The target is a DUF4261 domain-containing protein from Sphingorhabdus.

Target sequence: MEDRMSVISLLSAASFADLREMWRSVDFDRLGITFDDGSNPASVSGSLLFSGVAFSYALQSCPPPAATHHIFCNADLSDIQSAVHIDLGPAVASGRIVPAIVKALLELGDVLGRNLGIKAVFWSPAAVVSGYDYYAEAVAQYAQGAAFPALLCVGFDMSTIGTVQTTGLAWLCDQELTFTHPPLPMHEAMRYVVRLVHDLATQGAYDRALELPGLHADEVVVVTPSPDQGKVNACLVNGIEAIKSVQ

Starting nanobody, numbered sequentially along the chain: QVQLVESGGGLVQAGGSLRLSCAASGRTDGILNMGWFRQAQGKEREFVATIALMLGLTYYTNSVKGRFTISRDDATNTVYLQMNSLKPEDTAIYYCAANAPKYFSIPNKAEDYNYWGQGTQVTVSS

Modelled complex:
């Protein structure tokens, strides 16, 4: 993914020509989208404003992206022929760590995707592809006050027994998470990880060692940022292990 | 290491209902998703429904939305497919599937599933 130019790609089975015609027919003013300077929908790339935030866009003929994580993606991705790529505008690129700016980016993807017959959404920092129906529902829930939609924006590597490691989380908060746990069903381990990702994506990186409660009364999560704070280790311990860790 | 055993198939008239069951046993700790696929005579196996165990989230192929419901009983390690308003084109062998992936995913392709049951026949007569 070294040539990544965008954060979100709205993936379409339409030809580039058909996607371009659909783009030109969108009622952008009704959707709260305006175009920068002399830009207009005839341009296949440019700048737009949504929710007070400047984004860059580009329509492109493209094959399906290489994704590591597939979330409710029922569409046959081999049919993908084109995409709308969206990124933070250059002036707001550091806003990736501002939850309100990331929320606007996600909502822009939903608004555009509804009007373009989008099949799937690719989140490039984590190499996650999501089916569009799931993407739209998760974004709508988040807009209404639900938890951060971790499955859309963060990858989870479970290849090492007893460990879950995030990918692409650092794009949101400057910190990747490694979660270590005792023997658990993997779907139970993931519940801890998703809660920690929500905290990181909405509250920011951990800058010191601390303890958090687990999901059950006897549990502690021991949080230890790396010296450079680019990583954080979170370790689930029971009561006996928690006593040892504090001492 | 994981065994999946389906039951509940049979012959039913169009408009009728069936409930398929899939019991999982063995080393189930790594399973993240369970789902159903089907294969009609002379056709490729196709996705029907999946349930993500972490969130209880469900996903369906378009042709069964609103008619089929996938559900789970955690206590018995069993997944169900309630099939209502059955049509002759639903006739197929139905397979239970489960995955234990390296990278978190909620897949809809047969190649992403590690474990498969033997299949149960569903036949819908006109």
């Amino acid at each position: 993914m070294e040539d990544r130019m965008s954060v979100i790609s709205l993936l379409s089975a339409a030809s580039f020509a058909d996607l371009r015609e659909m783009w030109r027919s969108v009622d952008f003013d009704r959707l709260g989208i305006t175009f920068d300077d002399g830009s207009n929908p005839a341009s296949v790339s440019g700048s737009l404003l949504f929710s007070g935030v400047a984004f860059s866009y580009a329509l492109q003929s493209c094959p399906p992206p290489a994704a590591t994580h597939h979330i409710f993606c029922n569409a046959d991705l081999s049919d993908i022929q084109s995409a709308v790529h969206i990124d933070l505008g250059p002036a707001v690129a550091s806003g990736r760590i501002v939850p309100a700016i990331v929320k606007a980016l996600l909502e822009l993807g939903d608004v555009l995707g509804r009007n373009l017959g989008i099949k799937a959404v690719f989140w490039s920092p984590a190499a996650v592809v999501s089916g569009y129906d799931y993407y739209a529902e998760a974004v709508a829930q988040y807009a209404q006050g639900a938890a951060f939609p971790a499955l859309l924006c963060v990858g989870f590597d479970m290849s090492t027994i007893g460990t879950v490691q995030t990918t692409g989380l650092a794009w949101l908060c400057d910190q990747e998470l490694t979660f270590t746990h005792p023997p658990l069903p993997m779907h139970e381990a993931m519940r801890y990880v998703v809660r920690l990702v929500h905290d990181l994506a909405t509250q920011g990186a951990y800058d010191r060692a601390l303890e958090l409660p687990g999901l059950h009364a006897d549990e502690v999560v021991v949080v230890t940022p790396s010296p450079d704070q680019g990583k954080v280790n979170a370790c689930l311990v029971n009561g006996i292990e928690a006593i040892k860790s504090v001492q | 290491q994981v065994q999946l055993v389906e039951s509940g198939g049979g012959l039913v008239q169009a408009g009728g209902s069936l409930r398929l069951s899939c019991a999982a046993s063995g080393r189930t700790d790594g399973i993240l998703n369970m789902g159903w696929f089907r294969q009609a005579q002379g056709k490729e196996r196709e996705f029907v429904a999946t349930i993500a165990l972490m969130l209880g989230l469900t996903y369906y192929t378009n042709s069964v939305k609103g008619r089929f419901t996938i559900s789970r009983d955690d206590a018995t390690n069993t997944v169900y497919l309630q099939m209502n308003s059955l049509k002759p084109e639903d006739t197929a062998i139905y397979y239970c599937a489960a995955n234990a992936p390296k990278y978190f995913s909620i897949p809809n392709k047969a190649e992403d599933y590690n474990y498969w049951g033997q299949g149960t026949q569903v036949t819908v007569s006109s």

All structures and binding effects described here come from computation, not measurement.

Problem 1. The binder's Met54, in CDR2, touches target Leu151, His187, Met190 and Val194. Its Phe104, in CDR3, lies against target Ile71, Leu151, Phe156, Met158 and Met190, with backbone hydrogen bonds to His69 and Phe156. Suppose we substitute Met54 to Ser and Phe104 to Tyr. What happens to binding?

Solution. It is predicted to improve, and the pair becomes the incumbent, the best design so far. Tyr104 keeps the old ring's contacts. Ser54 touches only His187 and Met190, while binder Leu55 now reaches Leu151. A smaller residue may make room for its neighbour, but neither substitution can be credited separately.

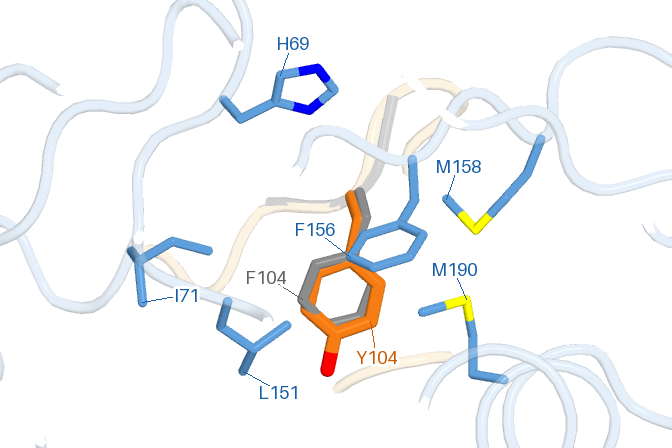
Phe104 to Tyr, with the old side chain gray, the new one orange, and target residues including Ile71, Phe156 and Met190 blue. Each close-up shows one of several predicted models, with close polar atoms joined by dashes; some don't hold up in repeat predictions, and the text doesn't count them.

Problem 2. Binder Tyr104 now occupies that hydrophobic pocket. Could Tyr104 to Leu boost affinity?

Solution. No, predicted binding falls, and the incumbent stays. Leucine preserves the backbone hydrogen bonds but packs only against target Phe156. It is probably too small to fill the space a ring does.

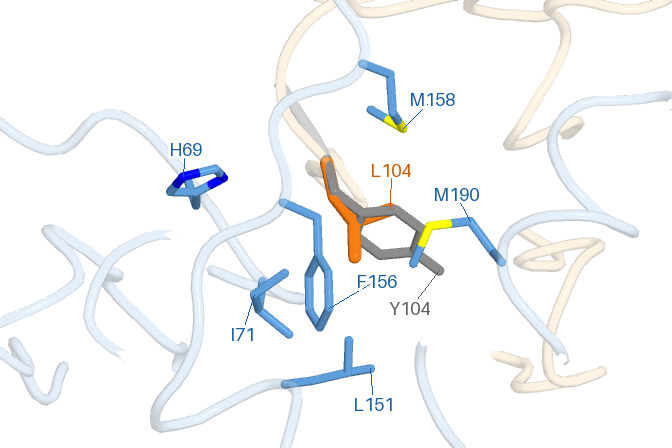
Tyr104 to Leu, with target Ile71, Leu151, Phe156, Met158 and Met190.

Problem 3. Binder Leu32, in CDR1, rests on target Met158, Met186 and His187. Rate Leu32 to Arg as positive, negative or null for affinity.

Solution. Strongly negative in the prediction, so Leu32 remains. Arginine retains only Met158, and binder Asp29 loses its backbone hydrogen bond to target Met186, although binder Leu55 gains target Arg191. A long, charged side chain seems ill suited to this methionine-rich patch.

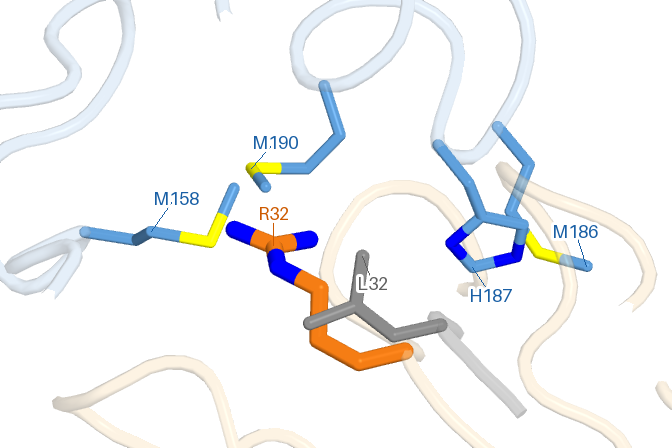
Leu32 to Arg, with target Met158, Met186 and His187.

Problem 4. Binder Ile106, in CDR3, touches target Ile71 and Phe72 and pairs its backbone with His70 and Phe72. Should Ile106 to Phe go into an affinity-maturation round?

Solution. No; it is predicted to undermine binding badly. The ring touches the same residues, but the hydrogen bond to Phe72 goes, as does that between binder Tyr104 and target His69. Despite new contacts elsewhere, the extra bulk appears to disturb the loop's backbone pairing.

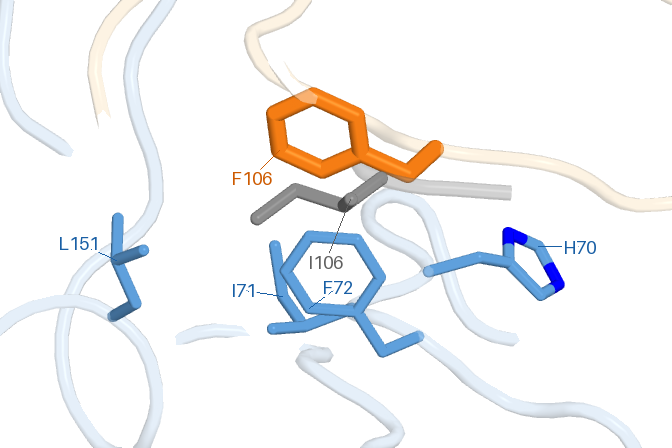
Ile106 to Phe, with target His70, Ile71 and Phe72.

Problem 5. Suppose the substitution Tyr104 to Glu replaces the binder's ring among target Ile71, Leu151, Phe156, Met158 and Met190. How would binding respond?

Solution. It is expected to weaken sharply, so tyrosine stays. Glutamate keeps the backbone bonds but loses Ile71 and Met158, and binder Ser105 stops packing against target His70. Burying a charge in a nonpolar pocket is the likely cost.

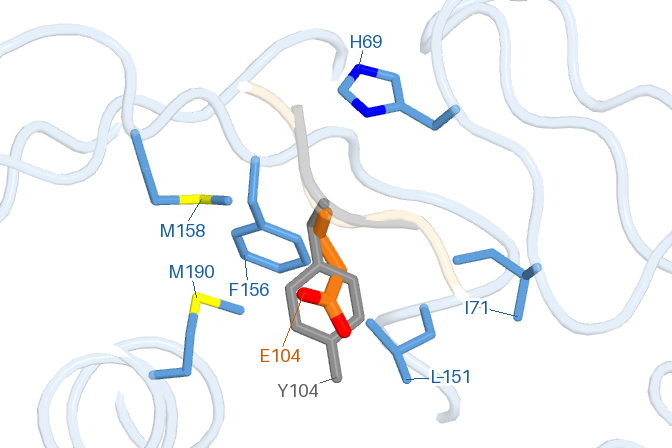
Tyr104 to Glu, with target Leu151, Phe156 and Met190.

Problem 6. Binder Leu55, in CDR2, touches target Leu151 and Val194. Could Leu55 to Phe strengthen the interaction?

Solution. Yes, predicted binding rises, and this becomes the incumbent. Phenylalanine adds target Met190 and Arg191, and binder Ser54 gains a hydrogen bond to the backbone of target His187. The broader side chain probably covers this helical surface more fully.

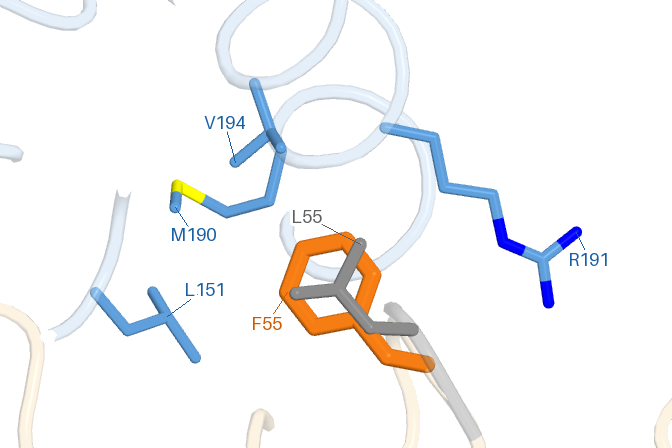
Leu55 to Phe, with target Leu151, Met190, Arg191 and Val194.

Problem 7. In the binder's CDR3, Lys102 touches target Ser159 and pairs its backbone with Met158, while Asn108 hydrogen-bonds to target Asn74. Rate Lys102 to Ile together with Asn108 to Met.

Solution. Very negative, by prediction, and neither is kept. Ile102 retains lysine's contacts, and Met108 trades the hydrogen bond for packing on target Phe72 and Asn74. These contacts do not explain so large a drop, and either substitution could be responsible.

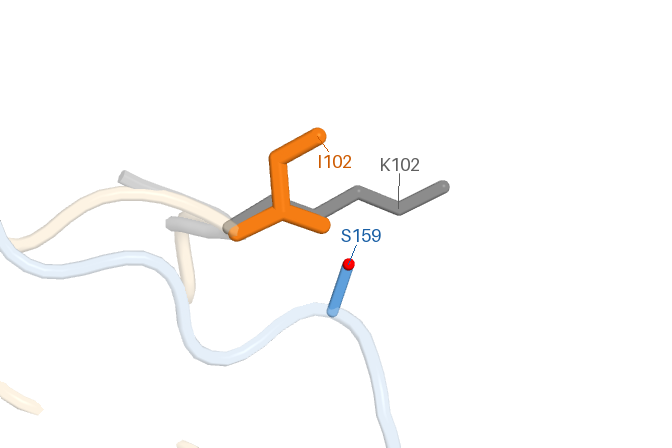
Lys102 to Ile, with target Ser159.

Problem 8. Binder Asn108 still has its hydrogen bond to target Asn74. Is Asn108 to His worth including?

Solution. It is optional; computed binding is about level, and the incumbent stands. Histidine packs against target Cys73 and Asn74 and hydrogen-bonds to the backbone there. Extra polar contacts may earn little because they replace bonds to water.

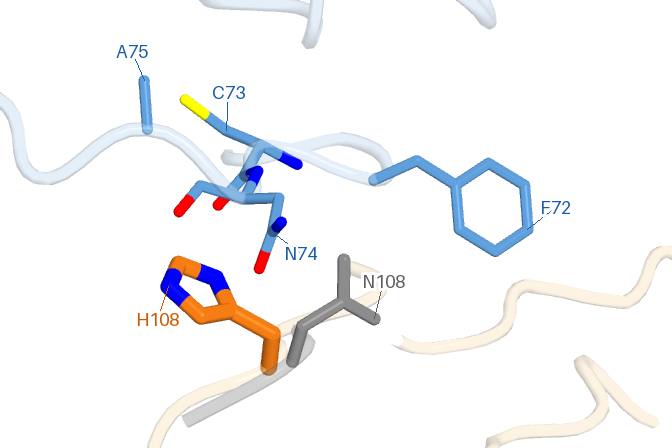
Asn108 to His, with target Phe72, Cys73 and Asn74.

Problem 9. Binder Ser54 touches target His187 and hydrogen-bonds to its backbone, while its own backbone bonds to target Arg191. What would Ser54 to Asn do?

Solution. It would probably weaken binding greatly, so serine stays. Asparagine adds contact with Met190 but loses the His187 hydrogen bond, and binder Phe55 comes away from Met190 and Arg191. Even modest added bulk seems to displace the neighbouring ring.

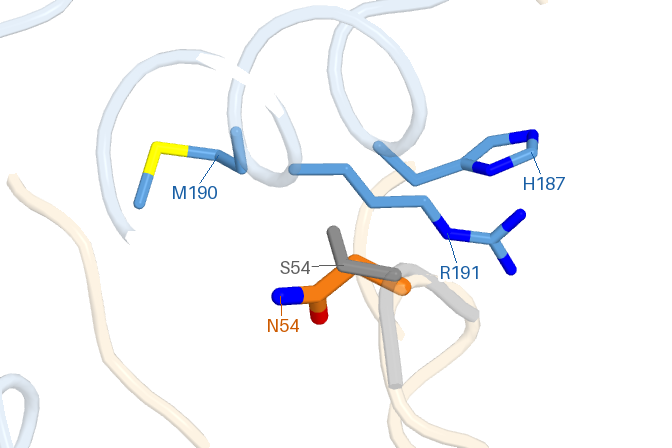
Ser54 to Asn, with target His187, Met190 and Arg191.

Problem 10. Binder Leu57, in CDR2, touches target Phe72 and Tyr134, and binder Tyr103, in CDR3, lies on target Thr68, His69 and Asp157. Could Leu57 to Ile with Tyr103 to Glu raise affinity?

Solution. No, the pair likely reduces it and is dropped. Both residues keep their partners, but Glu103 puts a negative charge beside Asp157. Repulsion is a plausible cause, though the step does not isolate it from the effect of Ile57.

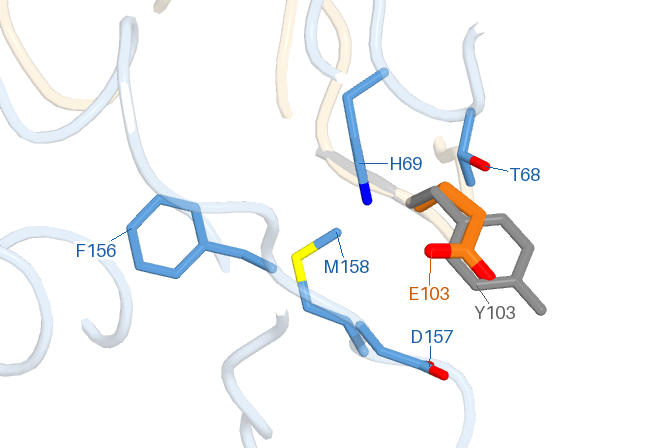
Tyr103 to Glu, with target Thr68, His69 and Asp157.

Problem 11. Binder Tyr104 spans the target pocket from Ile71 to Met190. Is Tyr104 to Asn positive, negative or null?

Solution. Negative for predicted affinity, leaving the incumbent unchanged. The backbone bonds survive, but packing shrinks to target Phe156 and Met190, and binder Ser105 again loses its packing on target His70. Like leucine, asparagine probably underfills the pocket, while avoiding glutamate's added penalty of charge.

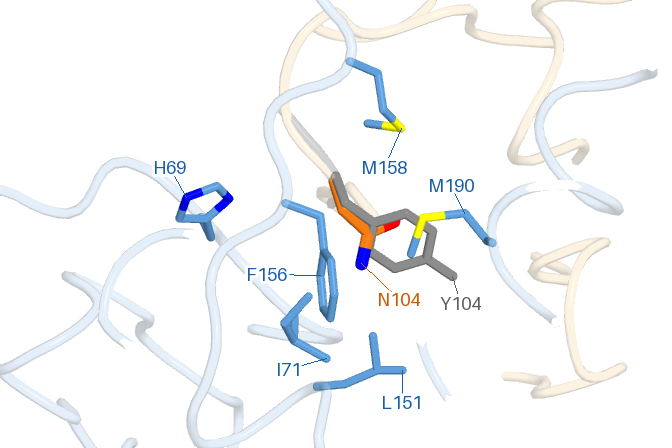
Tyr104 to Asn, with target Ile71, Phe156 and Met190.

Problem 12. Binder Phe55 covers target Leu151, Met190, Arg191 and Val194. Should Phe55 to Ser be carried forward?

Solution. No; modelled binding suffers heavily. Serine makes no lasting contact with the target, and binder Ser54 loses its hydrogen bonds to His187 and Arg191. The ring apparently both buries nonpolar surface and steadies its neighbour.

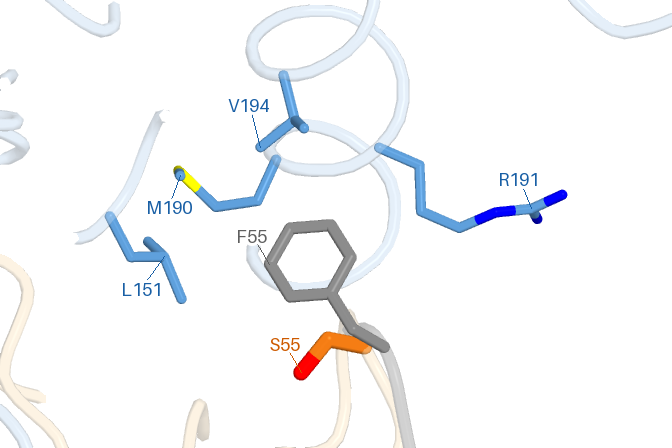
Phe55 to Ser, with target Leu151, Met190, Arg191 and Val194.

Problem 13. Binder Ser54 bonds to target His187 and Arg191, and binder Tyr104 sits in the pocket by target Phe156. Suppose Ser54 to Val and Tyr104 to Leu are combined. What follows?

Solution. Predicted binding drops steeply, and both are discarded. Val54 touches His187 and Met190 without either hydrogen bond, and binder Phe55 loses Met190 and Arg191. Leu104 packs only on Leu151 and Phe156 and loses its bond to His69. Leucine alone cost less in step 2, suggesting that valine adds harm, though the incumbent then was different.

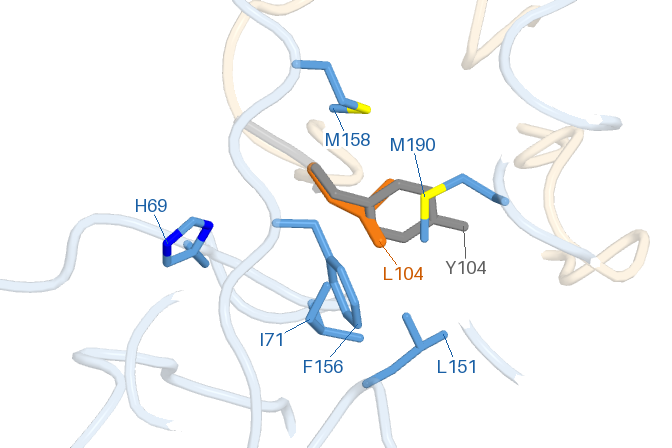
Tyr104 to Leu, with target His69, Leu151 and Phe156.

Problem 14. Binder Ser54 fits against target His187, next to binder Phe55. Could Ser54 to Tyr improve affinity?

Solution. No, a large loss is predicted, and Ser54 remains. Tyrosine reaches target His187, Met190, Arg191 and Val194, but serine's hydrogen bonds vanish and Phe55 loses Met190, Arg191 and Val194. The two rings seem to compete for one surface.

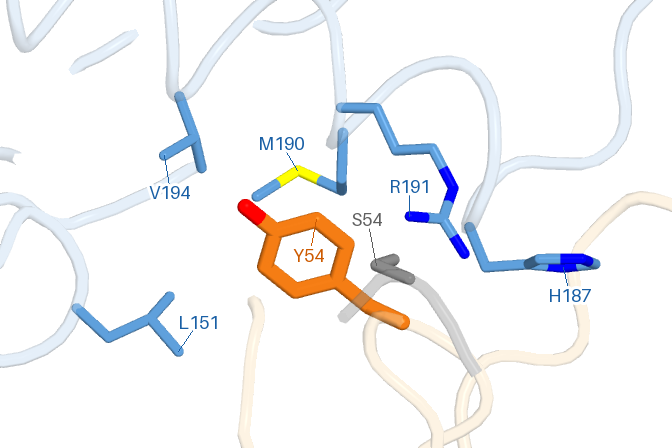
Ser54 to Tyr, with target His187, Met190, Arg191 and Val194.

Problem 15. Binder Asn108 reaches the target through its hydrogen bond to Asn74. How would you rate Asn108 to Leu?

Solution. Positive in the prediction, giving a new incumbent. Leucine packs on target Phe72, Cys73 and Asn74, and binder Lys102 gains a backbone bond to target Ser159. This apparently outweighs the lost Asn74 bond, along with the binder's Ser54 bond to Arg191 and Ile106 contact with Ile71. Compact nonpolar packing may suit this loop. Methionine also reached Phe72 in step 7, but the accompanying Ile102 obscures its effect.

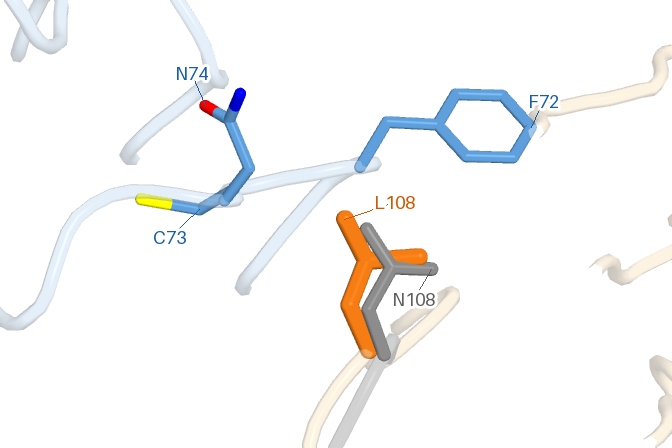
Asn108 to Leu, with target Phe72, Cys73 and Asn74.

Problem 16. Binder Leu53, in CDR2, leans on target His187. Does Leu53 to Thr belong in the maturation round?

Solution. No; it is expected to weaken binding. Threonine still touches His187, but binder Ser54 and Tyr59 lose hydrogen bonds to target His187 and Asn74, respectively. A new salt bridge from binder Lys65 to target Asp133 does not compensate. The shorter side chain may let CDR2 shift.

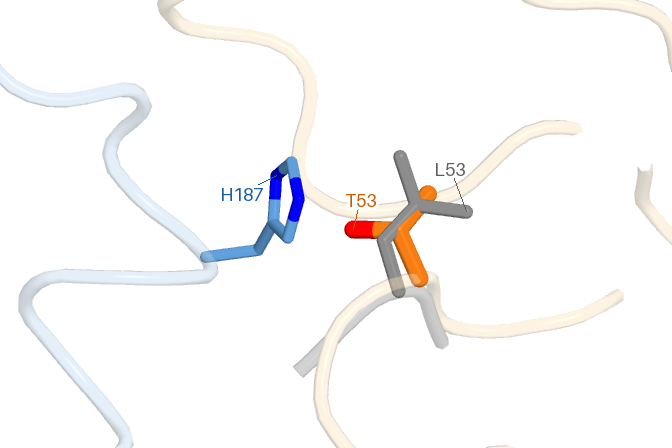
Leu53 to Thr, with target His187.

The best design overall is the incumbent from step 15, carrying Met54 to Ser, Leu55 to Phe, Phe104 to Tyr and Asn108 to Leu. Its interface is confidently modelled, and it is predicted to bind far better than the starting nanobody.

Final sequence: QVQLVESGGGLVQAGGSLRLSCAASGRTDGILNMGWFRQAQGKEREFVATIALSFGLTYYTNSVKGRFTISRDDATNTVYLQMNSLKPEDTAIYYCAANAPKYYSIPLKAEDYNYWGQGTQVTVSS

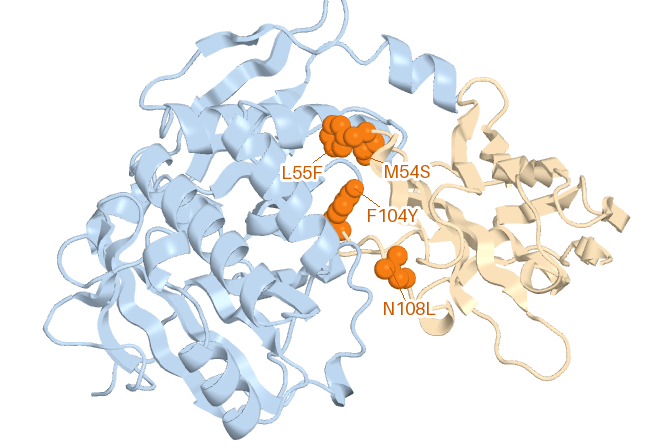
The whole final complex, with the target pale blue, the binder pale orange, and side chains that differ from the start as orange spheres.

For this target, the predictions favor an aromatic ring at binder position 104, filling the pocket of target Ile71, Leu151, Phe156, Met158 and Met190. Around it, CDR3 pairs its backbone with the target, an arrangement that isoleucine at 106 suits better than phenylalanine. In CDR2 they favor a small serine at 54, bonded to target His187, beside a phenylalanine at 55 that lies on target Arg191 and Val194. Leucine is preferred at binder positions 32, 53 and 108, against the target's methionine patch, His187 and Phe72 loop, respectively.

The predictions argue against charge at binder positions 32 and 104, shrinking the rings at 55 and 104, and enlarging 54 or 106. Less certainly, they favor keeping binder Lys102 and avoiding an acidic residue at 103, next to target Asp157.